Side-chain replacements in a minibinder against a Thoeris ThsB protein

The target was the Thoeris protein ThsB TIR-like domain-containing protein from Desulfobacula, possibly a single domain of it.

Target sequence: MFKILFYCSQELNGSFTELRKIVEKEISSDHIDIIKKFHTLSKKLKDVNNQYNIAILTACNMEELNCLHAWKDCLIHMDIILIVPKNDKKALIYGRELYPRYITEIGRNYGYLNHILHNLIQRSKTREI

Starting minibinder sequence: NILATVKLLTPDGEKEFDVEEIDGYLLFESTDEDAEMAFAELITYDVLVAYDKDAKTVGILIRLN

A model of the two together, with the target as the first chain:
Amino acid sequence: MFKILFYCSQELNGSFTELRKIVEKEISSDHIDIIKKFHTLSKKLKDVNNQYNIAILTACNMEELNCLHAWKDCLIHMDIILIVPKNDKKALIYGRELYPRYITEIGRNYGYLNHILHNLIQRSKTREI
Amino acid sequence: NILATVKLLTPDGEKEFDVEEIDGYLLFESTDEDAEMAFAELITYDVLVAYDKDAKTVGILIRLN
């Protein structure tokens, strides 16, 4: 079953609302696991029964981004869309090390994400057929 | 610290970039003061390209091995 892992902290309410609208426009909510707390994210990623095709991950600070690096083995088979802290060169460098398909910054206009997500979903469905 | 200022041919024409070495990477940043990253894409294993809202190149991050 095609599944999307969507993490955005409750502390980023504006970004969460905008990103959720974009994702739900592209696919039914039945295909989306929405996670608002970083601790829950770590449990989901470490669960061997979880099978995600796409991960949309908002790292609200460098600490979360460092944790994601430590969990690379859990992420290696997913197409990653990463949202990182604004105006932070180290966040960009650290984020790049996760080999994401797409990076943007918290608080940007996410309009381009519609096209990226659409293409990733279509490509993932084609590979499963 | 800036290592150099270089001109590079991008799909949008020749543009000037300041070059820094940071943590084993070369970071190319547009010298255009109005340039602002909107998104970035990993275009090869080692190369990430940053674009503005009009999808014009404003930065490049290259991993040094």

All structures and binding changes described here were computed from predicted interfaces, and none was measured.

The first trial made the binder replacements L42M and L48Y, and predicted binding fell sharply relative to the parent sequence, meaning the best design so far. Both leucines lay on strands, L42 against the target's R96 and Y99, and L48 against its L92, R96 and I103. Longer or bulkier side chains may have crowded this patch, but the variant could not be placed reliably enough to tell.

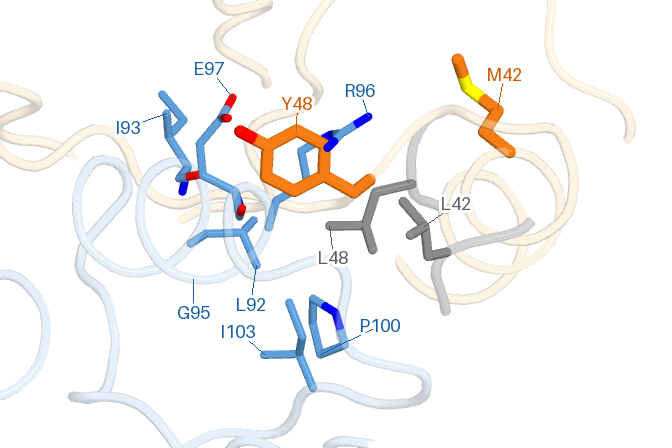
L42M and L48Y on the parent pose near target L92, R96 and I103, with old side chains gray, new ones orange and target residues blue. In every panel, a dashed line is a polar contact in that particular model; only those that persist from model to model count as bonds in the text.

Trial 2 paired A38D with L48Y and was inferior by the score. The binder's A38 had hydrogen-bonded to target T104 through its backbone, which aspartate could in principle also do. The tyrosine common to both trials was therefore a suspect, although no dependable structure separated the effects.

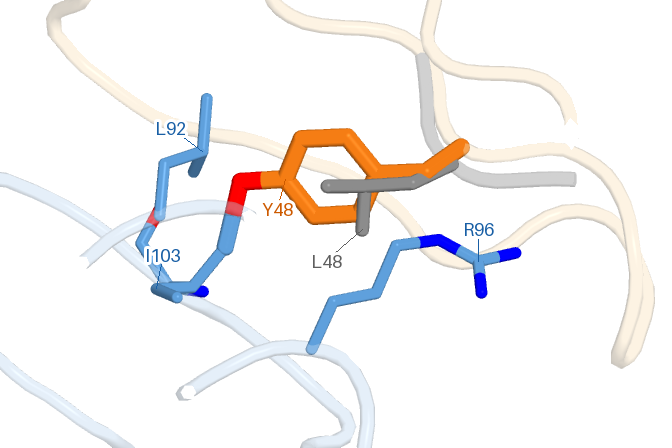
L48Y beside target L92, R96 and I103.

With Y45F and D46T in trial 3, computed binding went down steeply. The binder's loop residue Y45 had rested on target Y99 and hydrogen-bonded to it, while its backbone bonded to R96. Phenylalanine lacks the hydroxyl, and threonine removed a negative charge at the fringe of R96, so either polar loss could have mattered.

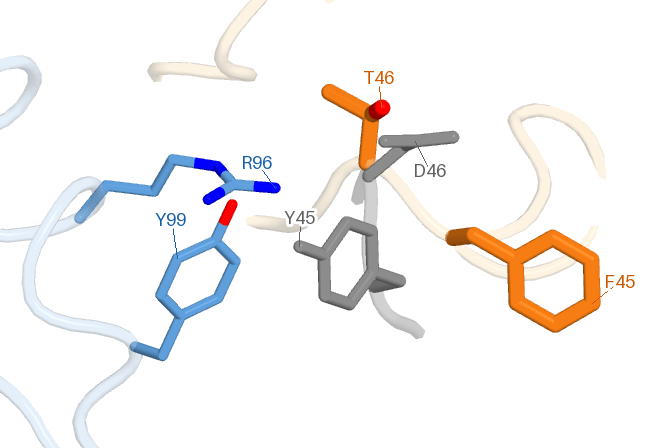
Y45F and D46T on the parent pose, with target R96 and Y99.

Trial 4, combining L27I and F39M, was predicted to bind much worse. On the binder's strands, L27 had leaned on target K89 and F39 on Y102 and Y112. Flexible methionine may have fitted those rings poorly, but the new arrangement was unresolved.

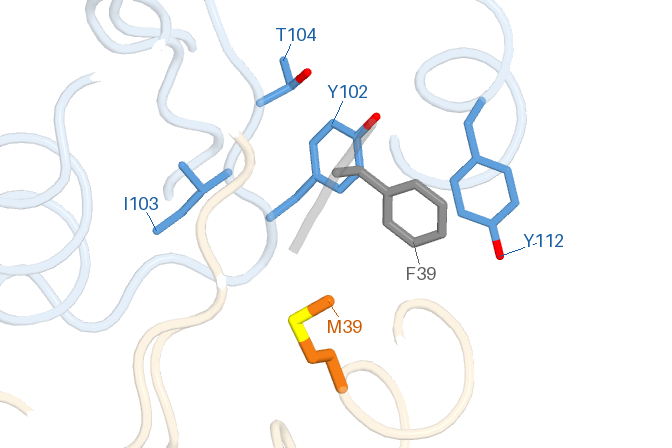
F39M on the parent pose near target Y102 and Y112.

A38I and F39L, in trial 5, were far inferior by the score. They altered neighbouring residues of the binder strand that ran along target I103 and T104. Isoleucine added bulk beside a backbone hydrogen bond, and leucine reshaped the contact with the target's tyrosines, possibly disturbing the strand pairing.

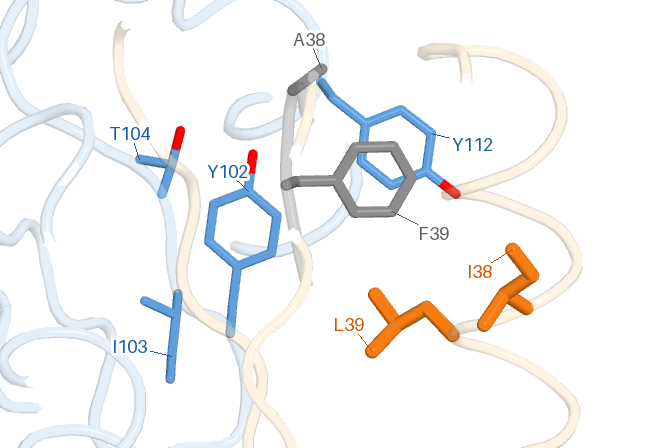
A38I and F39L on the parent pose near target Y102, T104 and Y112.

In trial 6, L42A and D46E lowered computed binding. Alanine gave up most of the nonpolar surface that the binder's L42 had presented to target R96 and Y99, whereas glutamate kept the charge of the peripheral D46. Lost packing seemed the likelier cause, though the pose was uncertain.

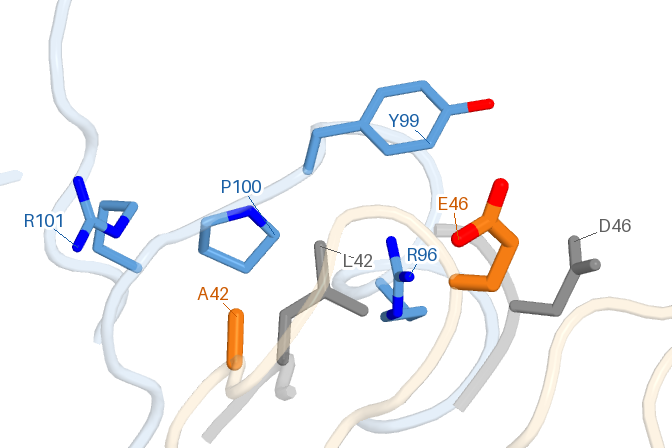
L42A and D46E near target R96, Y99 and P100.

Trial 7 introduced E36M and R63A, and the design was predicted to bind far worse. The binder's loop residue E36 had formed a salt bridge with target R108. Its strand residue R63 had hydrogen-bonded to Y99, despite lying near the like-charged R96. Any relief of that repulsion apparently failed to offset the lost polar interactions.

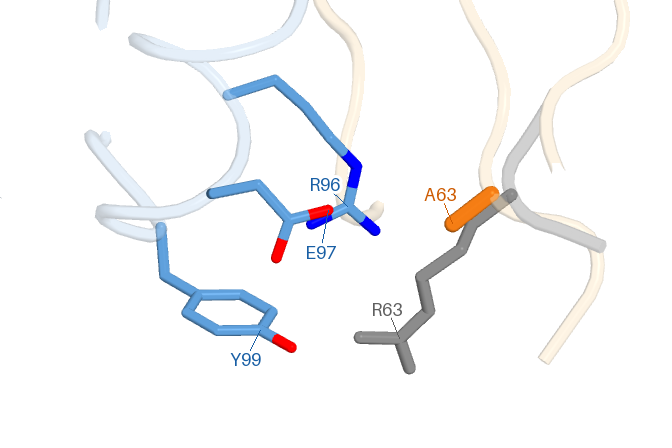
R63A on the parent pose near target R96, E97 and Y99.

Computed binding dropped heavily with Y25I and L61Y in trial 8. Both binder residues had covered I93 and R96 on a target helix, and Y25 had also hydrogen-bonded to E97. Isoleucine could not supply that bond, and a tyrosine at 61 may have been too large for the shared surface.

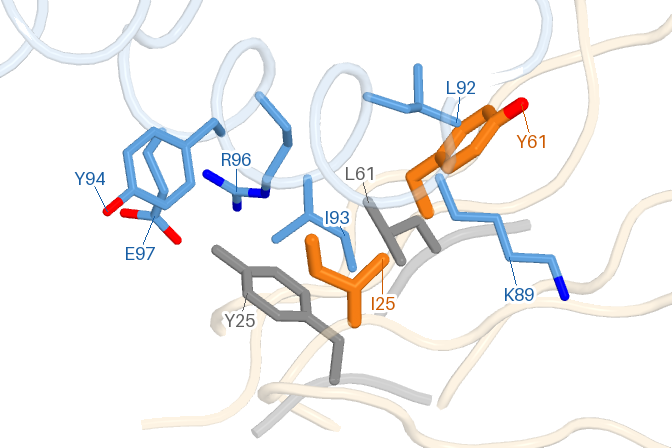
Y25I and L61Y on the parent pose near target I93, R96 and E97.

Trial 9 tested E36L with L42I and proved greatly inferior by the score. The binder again lost the charge that paired with target R108, while branching moved closer to the backbone at position 42. The contact with R96 and Y99 may have depended on leucine's particular shape, though no trial changed it alone.

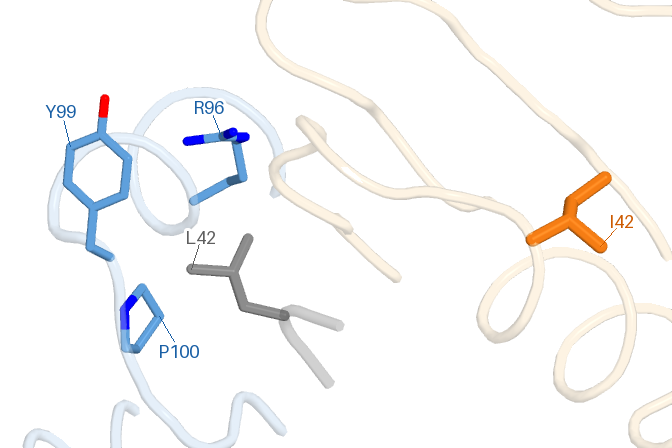
L42I on the parent pose near target R96, Y99 and P100.

M37E and L48H, in trial 10, sent computed binding far down. The binder's loop residue M37 had contributed a backbone hydrogen bond to target R108. Both replacements made nonpolar positions polar, and histidine was plausibly a poor partner for the target's L92 and I103.

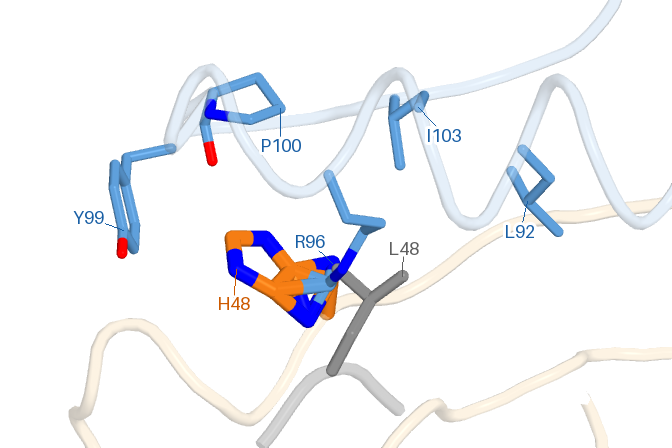
L48H near target L92, R96 and I103.

Trial 11 brought together F39L and L48I and was predicted to bind much worse. Both binder sites, facing target Y102 and Y112 and target L92 and I103 respectively, stayed hydrophobic. No trustworthy pose emerged, but nonpolar character alone seemed insufficient.

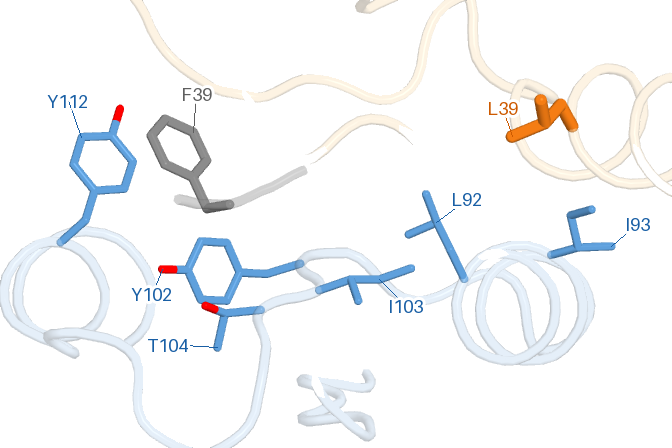
F39L on the parent pose near target Y102, I103 and Y112.

The replacements Y25L and L27T made trial 12 far inferior by the score. Like isoleucine before it, leucine at binder position 25 could not hydrogen-bond to target E97, and threonine offered less surface to K89. Together they probably loosened the sheet's hold on the target helix.

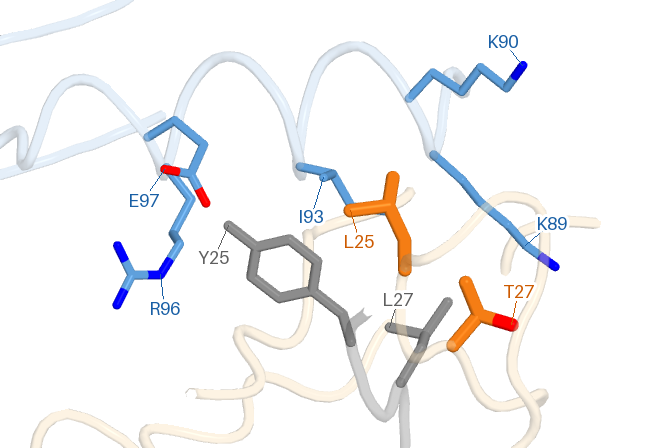
Y25L and L27T on the parent pose near target K89, I93 and E97.

In trial 13, F39L and R63N produced a large fall in computed binding. Leucine again replaced the binder's ring beside target Y102 and Y112. Asparagine, shorter than arginine and uncharged, may not have reached the polar groups around target Y99. The two contributions could not be separated.

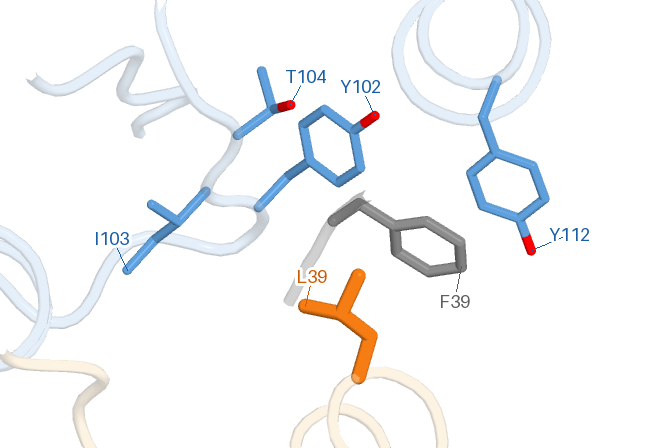
F39L on the parent pose beside target Y102, T104 and Y112.

Trial 14, with M37K and A40S, was predicted to bind far worse. The binder's A40 had paired backbone to backbone with target I103. Serine could retain that bond, so the old contacts gave no clear explanation, although lysine at 37 brought a positive charge toward target R108.

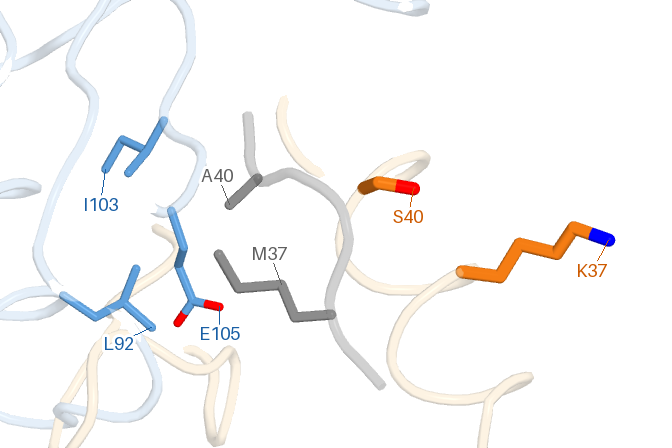
M37K and A40S on the parent pose near target L92, I103 and E105.

Trial 15 combined M37F and A38D, and computed binding went up greatly. The binder's F37 kept the backbone bond to target R108 and added packing against L92, T104 and E105. D38 kept the backbone bond to T104, touched N109 and gained hydrogen bonds to the backbone of N109 and G111. A carboxylate suits such a site because it can accept bonds from exposed amides at the start of a helix.

Elsewhere, binder F39 met target G111 and binder K53 met N109, while E36 lost its packing against R108 and L48 left L92. Since A38D had also appeared in trial 2, its value may have depended on its partner, and neither replacement could be credited alone. This variant became the parent sequence.

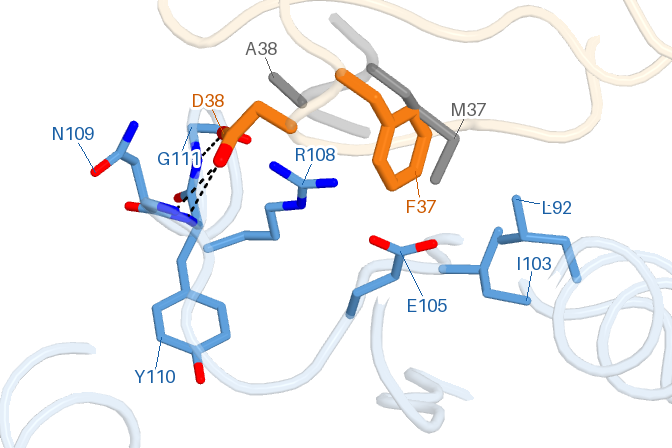
M37F and A38D near target L92, E105, R108, N109 and G111.

F39V and R63K, added in trial 16, were superior by the score. The binder's V39 kept target Y102 and Y112, left G111 and gained T104, L113 and I116. Compact, strand-favouring valine may have settled where methionine and leucine could not, although those were tried in a different parent sequence. K63 exchanged arginine's bond to Y99 and its like-charge approach to R96 for a salt bridge with target E97.

The binder's D38 now bonded to the target backbone from Y110 to L113 instead of N109, and I22 reached K89. Predicted binding rose even though the salt bridge from E36 and the backbone bond from F37, both to target R108, were lost. Both replacements were carried forward.

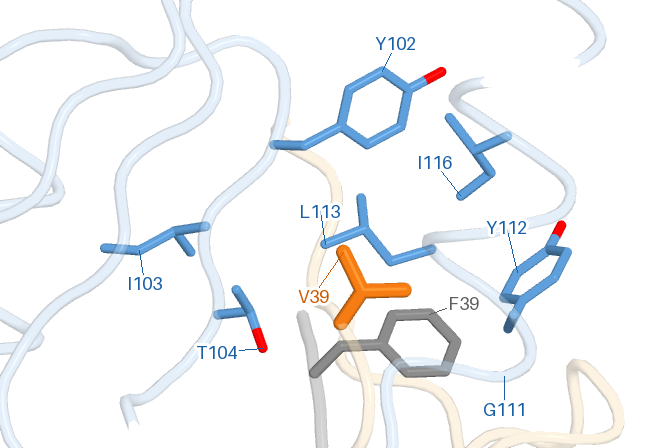
F39V among target Y102, T104, Y112, L113 and I116.

Trial 17 applied F37M and D38N and was predicted to bind far worse than the new parent sequence. Methionine removed the binder's ring from target T104, E105 and R108. Asparagine, though similar in size to aspartate, lacked the charge that suited the backbone from Y110 to L113. The result supported the importance of the pair without distinguishing between them.

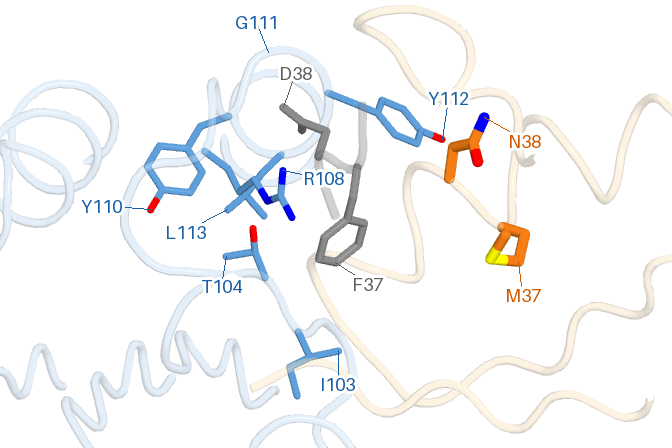
F37M and D38N on the parent pose near target T104, R108 and Y110 to L113.

With E36A and L61K in trial 18, computed binding went down sharply. The binder's E36 by then only grazed target R108, whereas L61 still lay against I93 and R96. A positive charge beside that isoleucine and arginine was the more plausible cause, though no reliable structure confirmed it.

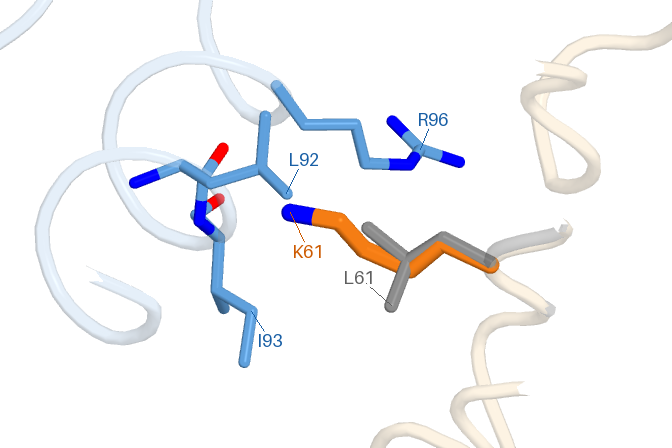
L61K on the parent pose near target L92, I93 and R96.

The best design was that of trial 16, carrying M37F, A38D, F39V and R63K. It was far superior to the starting design by the score, and its interface was predicted with confidence.

Final minibinder sequence: NILATVKLLTPDGEKEFDVEEIDGYLLFESTDEDAEFDVAELITYDVLVAYDKDAKTVGILIKLN

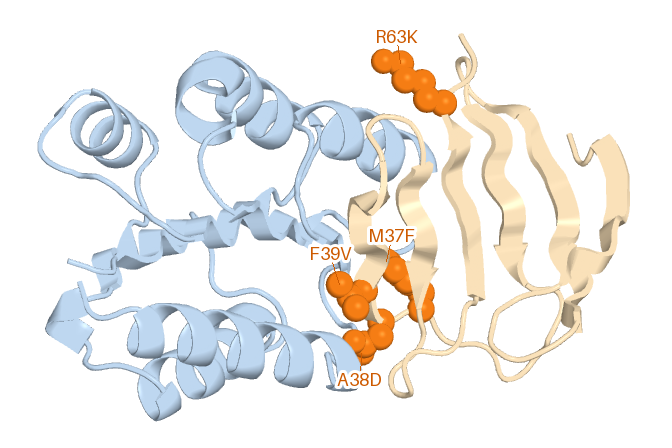
The final complex, with the target pale blue, the binder pale orange and side chains that differ from the start as orange spheres.

Overall, the predictions favoured a binder strand paired with the target backbone through A40 and L42, at I103 and R101. Leading into it, they favoured an aromatic ring at 37, an aspartate at 38 facing the target backbone from Y110 to L113, and a compact valine at 39 among Y102, Y112, L113 and I116. Over the target's I93 and R96 they favoured binder Y25 and L61, with Y45 and L42 against Y99 and L48 against I103. Complementary charges bordered this surface, with binder E20 and E29 meeting K89, D23 meeting K90, and K63 meeting E97.

The predictions disfavoured variants with charge at binder positions 37 or 61, a neutral residue at 63, methionine or leucine at 39, loss of the tyrosines at 25 or 45, or departures from leucine at 27, 42 or 48. Because every trial changed a pair of residues, each of these preferences remained an inference.